Engineer: The target is epsilon glutathione S-transferase from Locusta migratoria.
Target sequence: MPVTLYHFPASPPSRIALAAAKVVGVDVDVKIVDLFAKEQLKEEFVKFPVLFLGKTSVEDSVKASAYEAIGFLEKFLEASGWVAGDHLTIADVACAVTATSMQAIGLDFSGYPKTKDWIERCKKIPGFQEANEEGAEIFGERVRSRLPPNHLAP
Starting binder, a minibinder and our first reference: MSFIEEIREIVEKFFKENPDFKEELSEEEKEEIFETIKEDYERMAKKLPDSEHSSFNKVFEFELGEAFQFALMFPPEDFKELWKKLAKLDN

The two are predicted to dock like this:
Amino acid sequence: MPVTLYHFPASPPSRIALAAAKVVGVDVDVKIVDLFAKEQLKEEFVKFPVLFLGKTSVEDSVKASAYEAIGFLEKFLEASGWVAGDHLTIADVACAVTATSMQAIGLDFSGYPKTKDWIERCKKIPGFQEANEEGAEIFGERVRSRLPPNHLAP
Amino acid sequence: MSFIEEIREIVEKFFKENPDFKEELSEEEKEEIFETIKEDYERMAKKLPDSEHSSFNKVFEFELGEAFQFALMFPPEDFKELWKKLAKLDN
Repeated sequence: MPVTLYHFPASPPSRIALAAAKVVGVDVDVKIVDLFAKEQLKEEFVKFPVLFLGKTSVEDSVKASAYEAIGFLEKFLEASGWVAGDHLTIADVACAVTATSMQAIGLDFSGYPKTKDWIERCKKIPGFQEANEEGAEIFGERVRSRLPPNHLAP
Repeated sequence: MSFIEEIREIVEKFFKENPDFKEELSEEEKEEIFETIKEDYERMAKKLPDSEHSSFNKVFEFELGEAFQFALMFPPEDFKELWKKLAKLDN
């Protein structure tokens, strides 16, 4: 029996769900969900209000928190080849969907070389880009179209 | 209260707020979810100096909230089955 997934492709948590299933080899029956039908999905878009609420800027505190999270990610990858240790775990899948979404909206990863290398490794995990690539681009285009160029650079 | 206790309270709150998930998973299965999250946190936290734990805990708590958003995109019975495969990946 395929696993049922209620999916909204532009949503990073939704892509984490699809990527997790694909990476562990679970067949998925995808049912597209209206953005307004799932209250939980609305909460995740609040941190990126440009996409959900039509705003033209991201607060400095939200931007700083994003770079703080990338900084922690870089430190983990300096210590080991994967986020939580020496082998692939679900943490890598979740973090890679999030990280590629951050790249897609314009966060600058040039100061985070271990993270950049790790993102490329995650893209090669069978099933990952199938679940993530198009949705991340949709998310990125939606957000970038509402922001000035380089608004999310450090 | 320790941050590990805060992680447990977050996991327990999820099941309290989502009775269909609470009823679908056994107490053992719910404890396994908590233990997996705790172990991931401990492996990450030990890579950081103690002075950074407060900042990291805040980031981890936020990311944990996003992880539970992922769970809610499945019916409870499908999430239970998927989690078994995900737990094997982590090991």
Every structure and every change in binding discussed here is computed; none has been measured. The first mutant carries E to R at position 52 and E to K at position 66, both on helix 4, plus L to A at position 89 on helix 5. How does it fare?

Analyst: It is a far poorer predicted binder, so the reference stands. In the reference, binder E52 forms a salt bridge with target K75, binder E66 forms one with target K47, and L89 lies against target V24, L88 and T89. The model finds no placement of the mutant it trusts, so its new contacts can't be read. A likely factor is charge: R and K would face target lysines and repel them. The smaller A may add to the loss, but the mutations aren't separated.

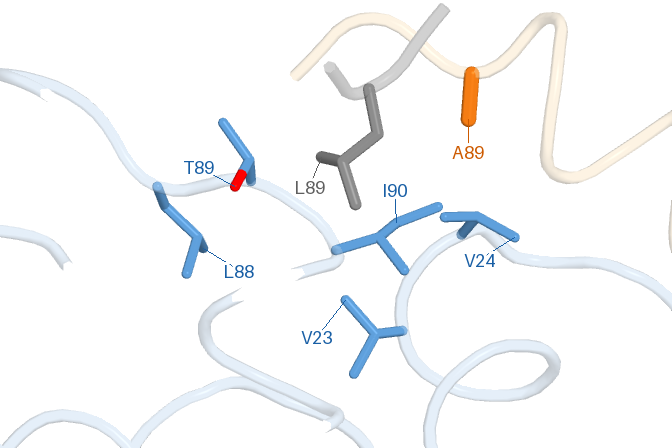
Close-up of L to A at position 89, with the old side chain gray, the new one orange and target residues V23, V24, L88, T89 and I90 blue. Here and below, any dashes link polar atoms that lie close in one sampled model; only those that persist from model to model count as bonds in the text.

Engineer: Next, F to Y at position 74, in the loop before helix 5, and D to W at position 78, on that helix. What happens?

Analyst: A large predicted loss; neither mutation is kept. In the reference, F74 sits among target V3, L5 and A17, while D78 touches V3 and its side chain hydrogen-bonds to the backbone of T4. Again the mutant has no trustworthy placement. W can't replace the acid's charge and is much bulkier, which may be part of the problem, though Y arrives at the same time.

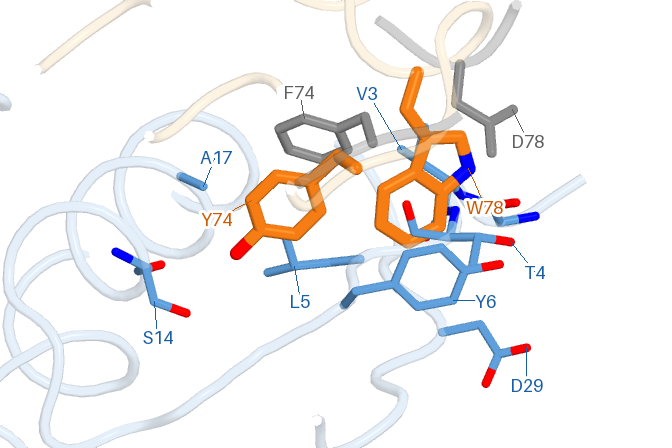
Close-up of F to Y at position 74 and D to W at position 78, the mutant laid onto the earlier design's pose, near target P2, V3, T4, L5, Y6, S14, A17 and D29.

Engineer: From the same reference, the next mutant has F to M at position 70 on helix 4, with E to I at position 81 and D to N at position 90 on helix 5. Better or poorer?

Analyst: Far better, by prediction, and all these mutations carry forward into a new reference. M70 still covers target I16 and A17, as F70 did. I81 now rests on target V3, where E81 had no steady contact. N90 keeps the hydrogen bonds of D90, from its backbone to H87 and from its side chain to the backbone of I90, and also touches I90. Elsewhere, binder E63 gains a hydrogen bond to T98, and binder W83 and L89 reach I90. The contacts don't show which mutation matters most.

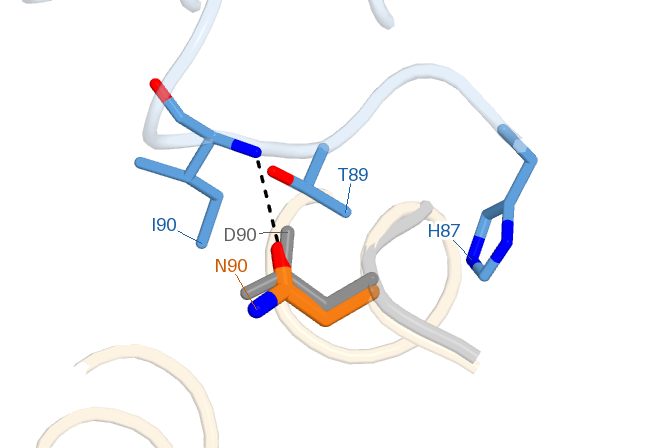
Close-up of D to N at position 90, with target H87, T89 and I90.

Engineer: Now D to G at position 40 on helix 3, and L to Y at position 82 on helix 5. Does this improve on the reference?

Analyst: No, the modelled interface deteriorates, plainly though not drastically, and the reference is unchanged. D40 only grazes the target, and G40 makes no steady contact. L82 lies on target A21 and V26; Y82 keeps A21, adds A17 and hydrogen-bonds to its backbone, but leaves V26. Binder R43 and E63 also lose hydrogen bonds, to the backbone of A84 and to T98. One possible reason is that a larger, more polar side chain suits this greasy patch less well than L.

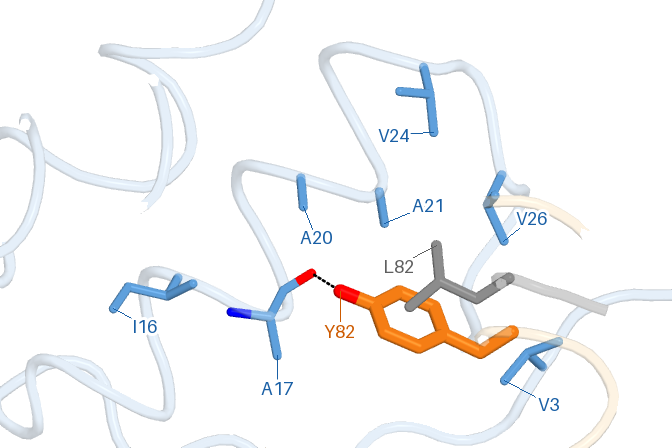
Close-up of L to Y at position 82, with target V3, I16, A17, A20, A21, V24 and V26.

Engineer: Then I to K at position 10 on helix 1, together with E to Q at position 66 on helix 4. What is the prediction?

Analyst: A better predicted binder, and both mutations join the reference. The contacts don't explain why. Position 10 has no steady contact with the target before or after. Q66 still touches target P13 but gives up the salt bridge that E66 made with target K47, and binder W83 loses I90. On paper that is a net loss of contact, so the gain has to be left unexplained.

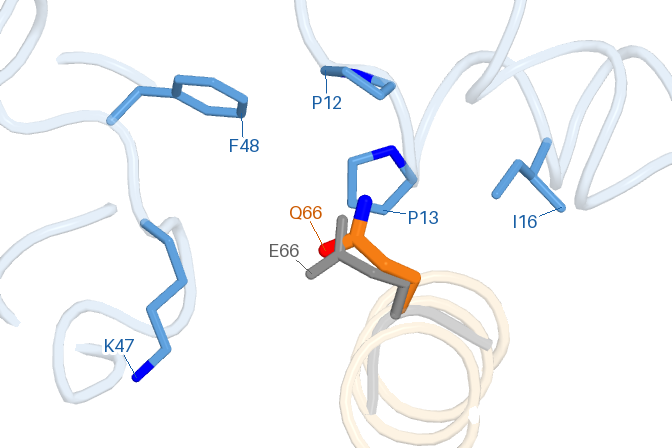
Close-up of E to Q at position 66, with target P12, P13, I16, K47 and F48.

Engineer: Position 82 comes up again, this time as L to N, with N to H at position 91 near the end of the chain. How does it do?

Analyst: The modelled interface deteriorates badly, and the reference holds. L82 rests on target A21 and V26, whereas N82 has no steady contact at all. Position 91 only brushes the target either way, near H87 before and L88 after. Binder R43, K47 and M73 each lose a contact too. The likely reason is polarity: N is a poor match for the greasy A21 and V26.

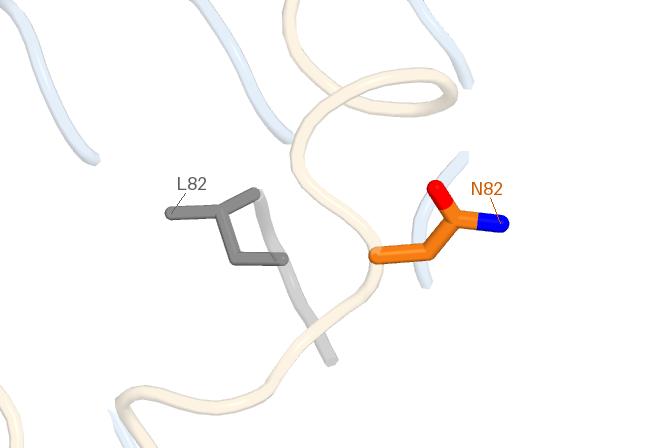
Close-up of L to N at position 82, with the old binder laid onto the new pose; no target residue is close enough to be drawn.

Engineer: The next mutant combines S to Y at position 55 and F to M at position 62 on helix 4, F to L at position 74 in the loop, and K to E at position 85 on helix 5. Where does it land?

Analyst: Well below the reference, as a far poorer predicted binder. Y55 keeps the hydrogen bond to target E68 and the contact with F72. M62 holds on to target K47 and adds F48, and E85 still touches V24 and V26. The visible damage is at position 74, where L keeps V3 but loses L5 and A17, perhaps because it is smaller than F and not aromatic. That fits the loss without proving which mutation causes it.

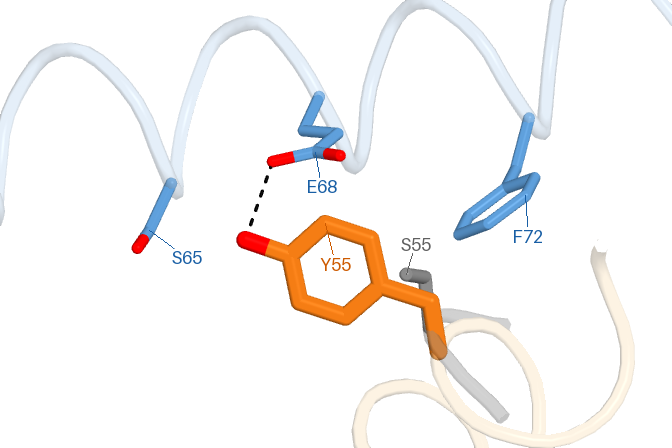
Close-up of S to Y at position 55, with target S65, E68 and F72.

Engineer: Consider K to E at position 47 on helix 3, with F to I at position 56 and E to Y at position 63 on helix 4. Is it an advance?

Analyst: It is a poorer predicted binder, so nothing carries over. Binder K47 hydrogen-bonds to target S80 and to the backbone of V83, and lies along F76 and A79; E47 keeps only A79. I56 retains F76 but loses F72. Y63 trades the hydrogen bond to T98 for contact with A91 and A94. A plausible reason is that reversing the charge at 47 gives up the hydrogen bonds the lysine makes there, though the other mutations may contribute.

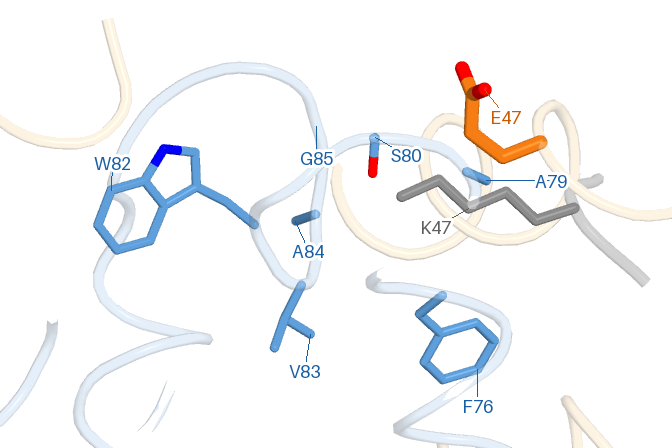
Close-up of K to E at position 47, with target F76, A79, S80, W82, V83, A84 and G85.

Engineer: What about M to W at position 44 on helix 3, E to L at 63 and M to F at 70 on helix 4, and K to M at 85 on helix 5?

Analyst: A large predicted loss, even though W44 gains contacts: it keeps target F76 and V83, adds A91 and hydrogen-bonds to the backbone of V83. F70 covers I16, A17 and A20, and M85 stays on V24 and V26. L63, however, has no steady contact, probably because a greasy side chain can't replace the hydrogen bond E63 makes to T98. Binder R43 and K47 also lose hydrogen bonds, to the backbone of A84 and to S80. Extra contact at one position doesn't guarantee a better design.

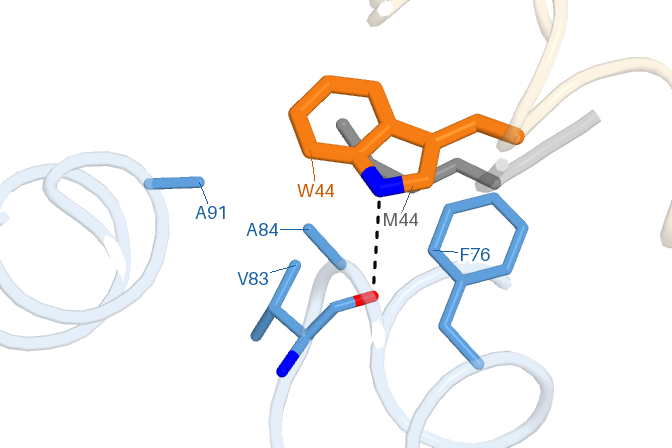
Close-up of M to W at position 44, with target F76, V83, A84 and A91.

Engineer: M to F at position 70 returns, now with E to P at position 52, also on helix 4. Result?

Analyst: Far poorer again, by prediction, and the reference remains. E52 touches target F72 and bridges to K75, while M70 covers I16 and A17. The mutant has no reliable placement, so its contacts say nothing. P commonly disrupts helices and has no charge to offer K75, which makes it a reasonable suspect, but F70 is present too.

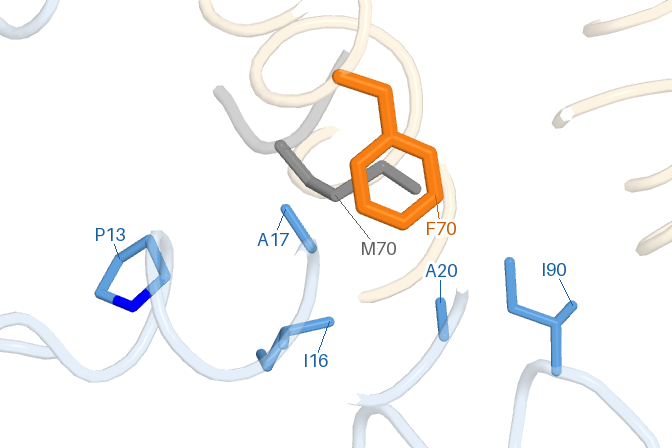
Close-up of M to F at position 70, with target P13, I16, A17, A20 and I90.

Engineer: Now K to E at position 13 on helix 1, D to E at 40 on helix 3, and E to Q at 63 and A to G at 67 on helix 4. Does the reference change?

Analyst: It does: this is a better predicted binder, and all of these mutations are kept. E40, one carbon longer than D, hydrogen-bonds to target T89 and to the backbone of A91, where D40 only grazed the surface. Q63 keeps the hydrogen bond to T98 and adds one to the backbone of A94. Positions 13 and 67 have no steady contact in either version. The new hydrogen bonds may help, but none can be credited alone.

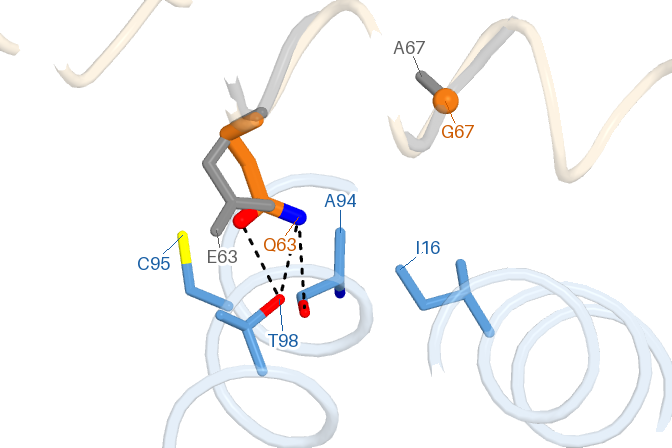
Close-up of E to Q at position 63 and A to G at position 67, with target I16, A94, C95 and T98.

Engineer: Starting from that reference, try E to L at position 40 and L to I at position 48, the loop after helix 3. Any difference?

Analyst: Practically none, so the reference stays. L40 gives up both hydrogen bonds and simply rests on target T89. I48 keeps everything L48 touches: F72, K75 and F76. In the model, then, the hydrogen bonds of E40 aren't essential, perhaps because L40 still makes greasy contact there.

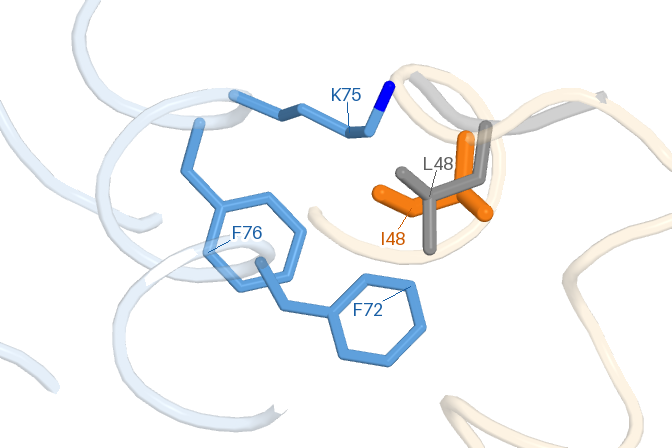
Close-up of L to I at position 48, with target F72, K75 and F76.

Engineer: Next, E to K at position 40, F to Y at 56, Q to N at 69, and F to Y at 74. What does the model say?

Analyst: The mutant is a far poorer predicted binder, and its whole pose shifts. K40 barely meets the target, and Y56 loses F72. N69 adds V46 and a hydrogen bond to the backbone of F45. Y74 keeps V3, L5 and A17, adds T4 and hydrogen-bonds to the backbone of A17. Those local gains don't rescue it: binder R43, M44 and K47 all lose contacts on helix 3. With the pose moved, no one mutation can be blamed.

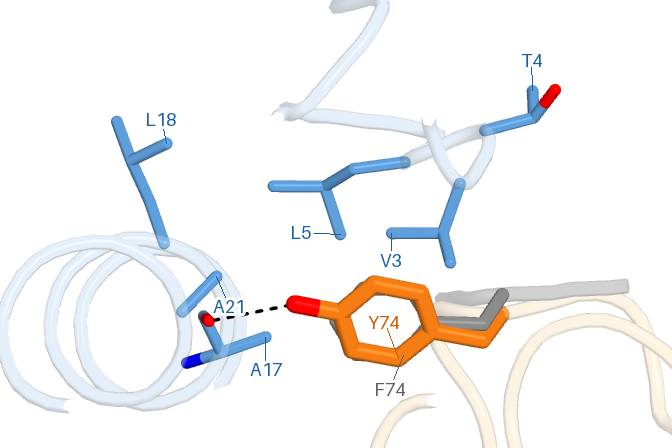
Close-up of F to Y at position 74, with target V3, T4, L5, A17, L18 and A21.

Engineer: Then F to R at position 56 on helix 4, with L to I at 82 and L to F at 86 on helix 5. How does that go?

Analyst: The predicted loss is large, and the model can't place the mutant with confidence. In the reference, F56 covers target F72 and F76, L82 covers A21 and V26, and L86 covers A20, V24 and I90. Putting a charged R against aromatic F72 and F76 is a likely contributor; the changes at 82 and 86 can't be judged separately.

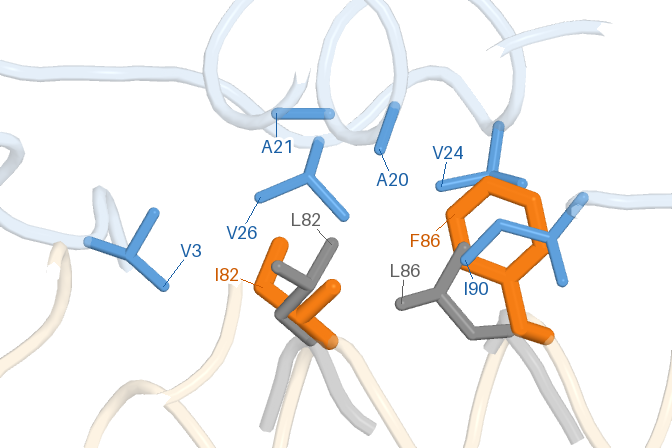
Close-up of L to F at position 86 and L to I at position 82, with target V3, A20, A21, V24, V26 and I90.

Engineer: And M to V at position 73, F to K at 74, and L to I at 89?

Analyst: The modelled interface is much poorer, and the reference survives. M73 touches target L5, S14 and A17 and shares a backbone-to-backbone hydrogen bond with Y6; V73 has only V3. K74 loses V3, L5 and A17, keeping just a backbone-to-backbone hydrogen bond with T4. I89 stays on V24 and I90 but leaves L88 and T89. A charged K in place of F is probably costly in such a greasy spot, though the neighboring changes cloud the verdict.

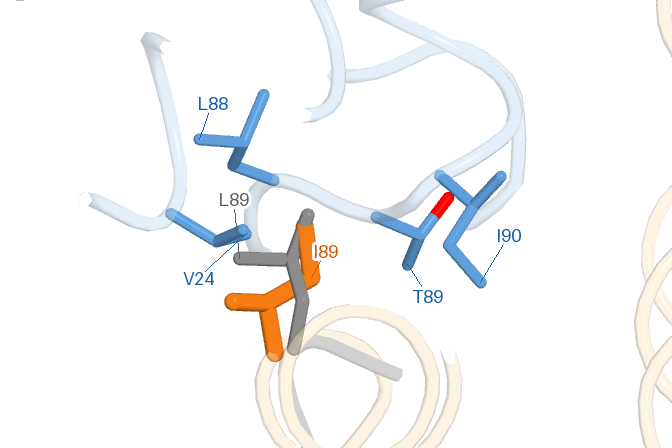
Close-up of L to I at position 89, with target V24, L88, T89 and I90.

Engineer: K to N at position 22 on helix 2, T to V at 36 on helix 3, and I to K at 81 on helix 5. Does this move the prediction?

Analyst: Hardly at all, and nothing is carried forward. Position 22 has no steady target contact, and position 36 only skims I90 with either residue. K81 still lies on target V3, as I81 does, perhaps through the greasy part of its long side chain.

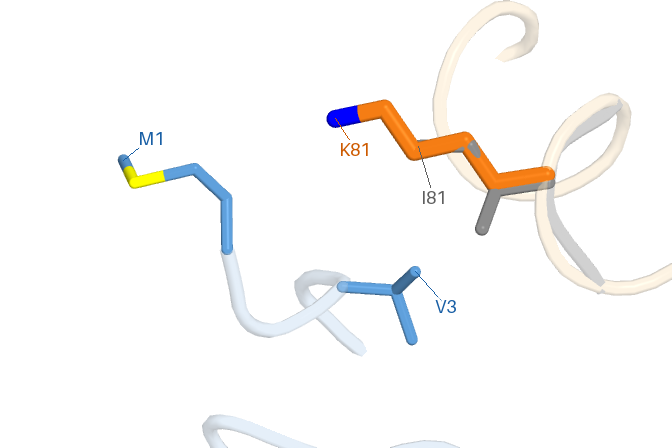
Close-up of I to K at position 81, with target M1 and V3.

Engineer: Last, E to H at position 52 on helix 4, with L to I at 86 and L to Q at 89 on helix 5. Where does it end up?

Analyst: As a far poorer predicted binder. H52 still touches target F72 but loses the salt bridge to K75. I86 keeps I90 and drops A20 and V24, while Q89 keeps only V24 of the V24, L88, T89 and I90 that L89 covers. Binder E40 also loses its hydrogen bonds. Lost charge pairing and a polar Q on a greasy patch both fit the result.

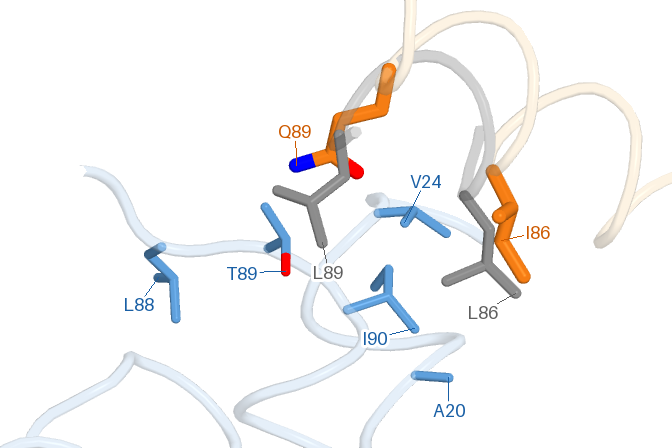
Close-up of L to Q at position 89 and L to I at position 86, with target A20, V24, L88, T89 and I90.

Engineer: So which design is best overall?

Analyst: The reference that gained E13, E40, Q63 and G67. It also carries K10, Q66, M70, I81 and N90, and it is a far better predicted binder than the start.
Final binder: MSFIEEIREKVEEFFKENPDFKEELSEEEKEEIFETIKEEYERMAKKLPDSEHSSFNKVFEFQLGQGFQMALMFPPEDFKILWKKLAKLNN

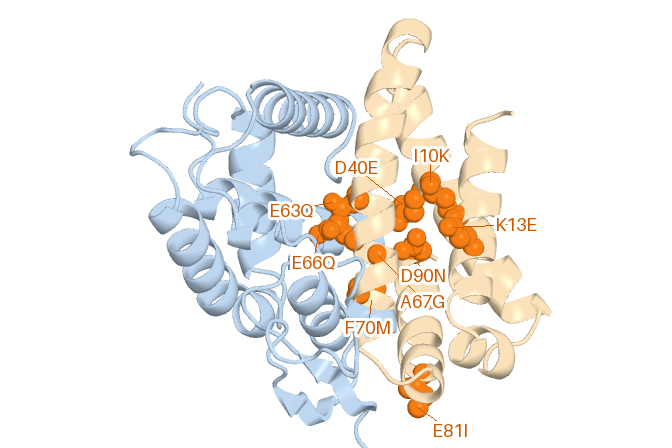
The whole final complex, with the target pale blue, the binder pale orange and the side chains that differ from the start shown as orange spheres.

Engineer: What does this target want from a binder?

Analyst: The predictions favor a greasy core with polar contacts around it. On helix 5, L82, L86 and L89 cover target A20, A21, V24, V26 and I90, and every replacement tried there sits in a poorer mutant. F74, among V3, L5 and A17, shows the same pattern with Y, L and K, as does F56, against F72 and F76, with I, Y and R. These changes always came in company, so the case for each position is suggestive, not proven.

Around that core, E52 suits target K75, and R, P and H all accompany large losses. Binder K47 suits S80 and the backbone of V83. At 63, Q or E can hydrogen-bond to T98, while Y and L appear only in poorer mutants. M at 70 arrives with a gain, and going back to F coincides with losses. N90 keeps its hydrogen bonds beside H87 and I90.

Some positions look forgiving: 48 accepts I, 81 accepts K, and 40 accepts L, although G and K at 40 appear in poorer mutants. What to avoid is placing positive charge near target K75, putting polar or charged side chains on the greasy patches, and assuming that a new contact means a better binder.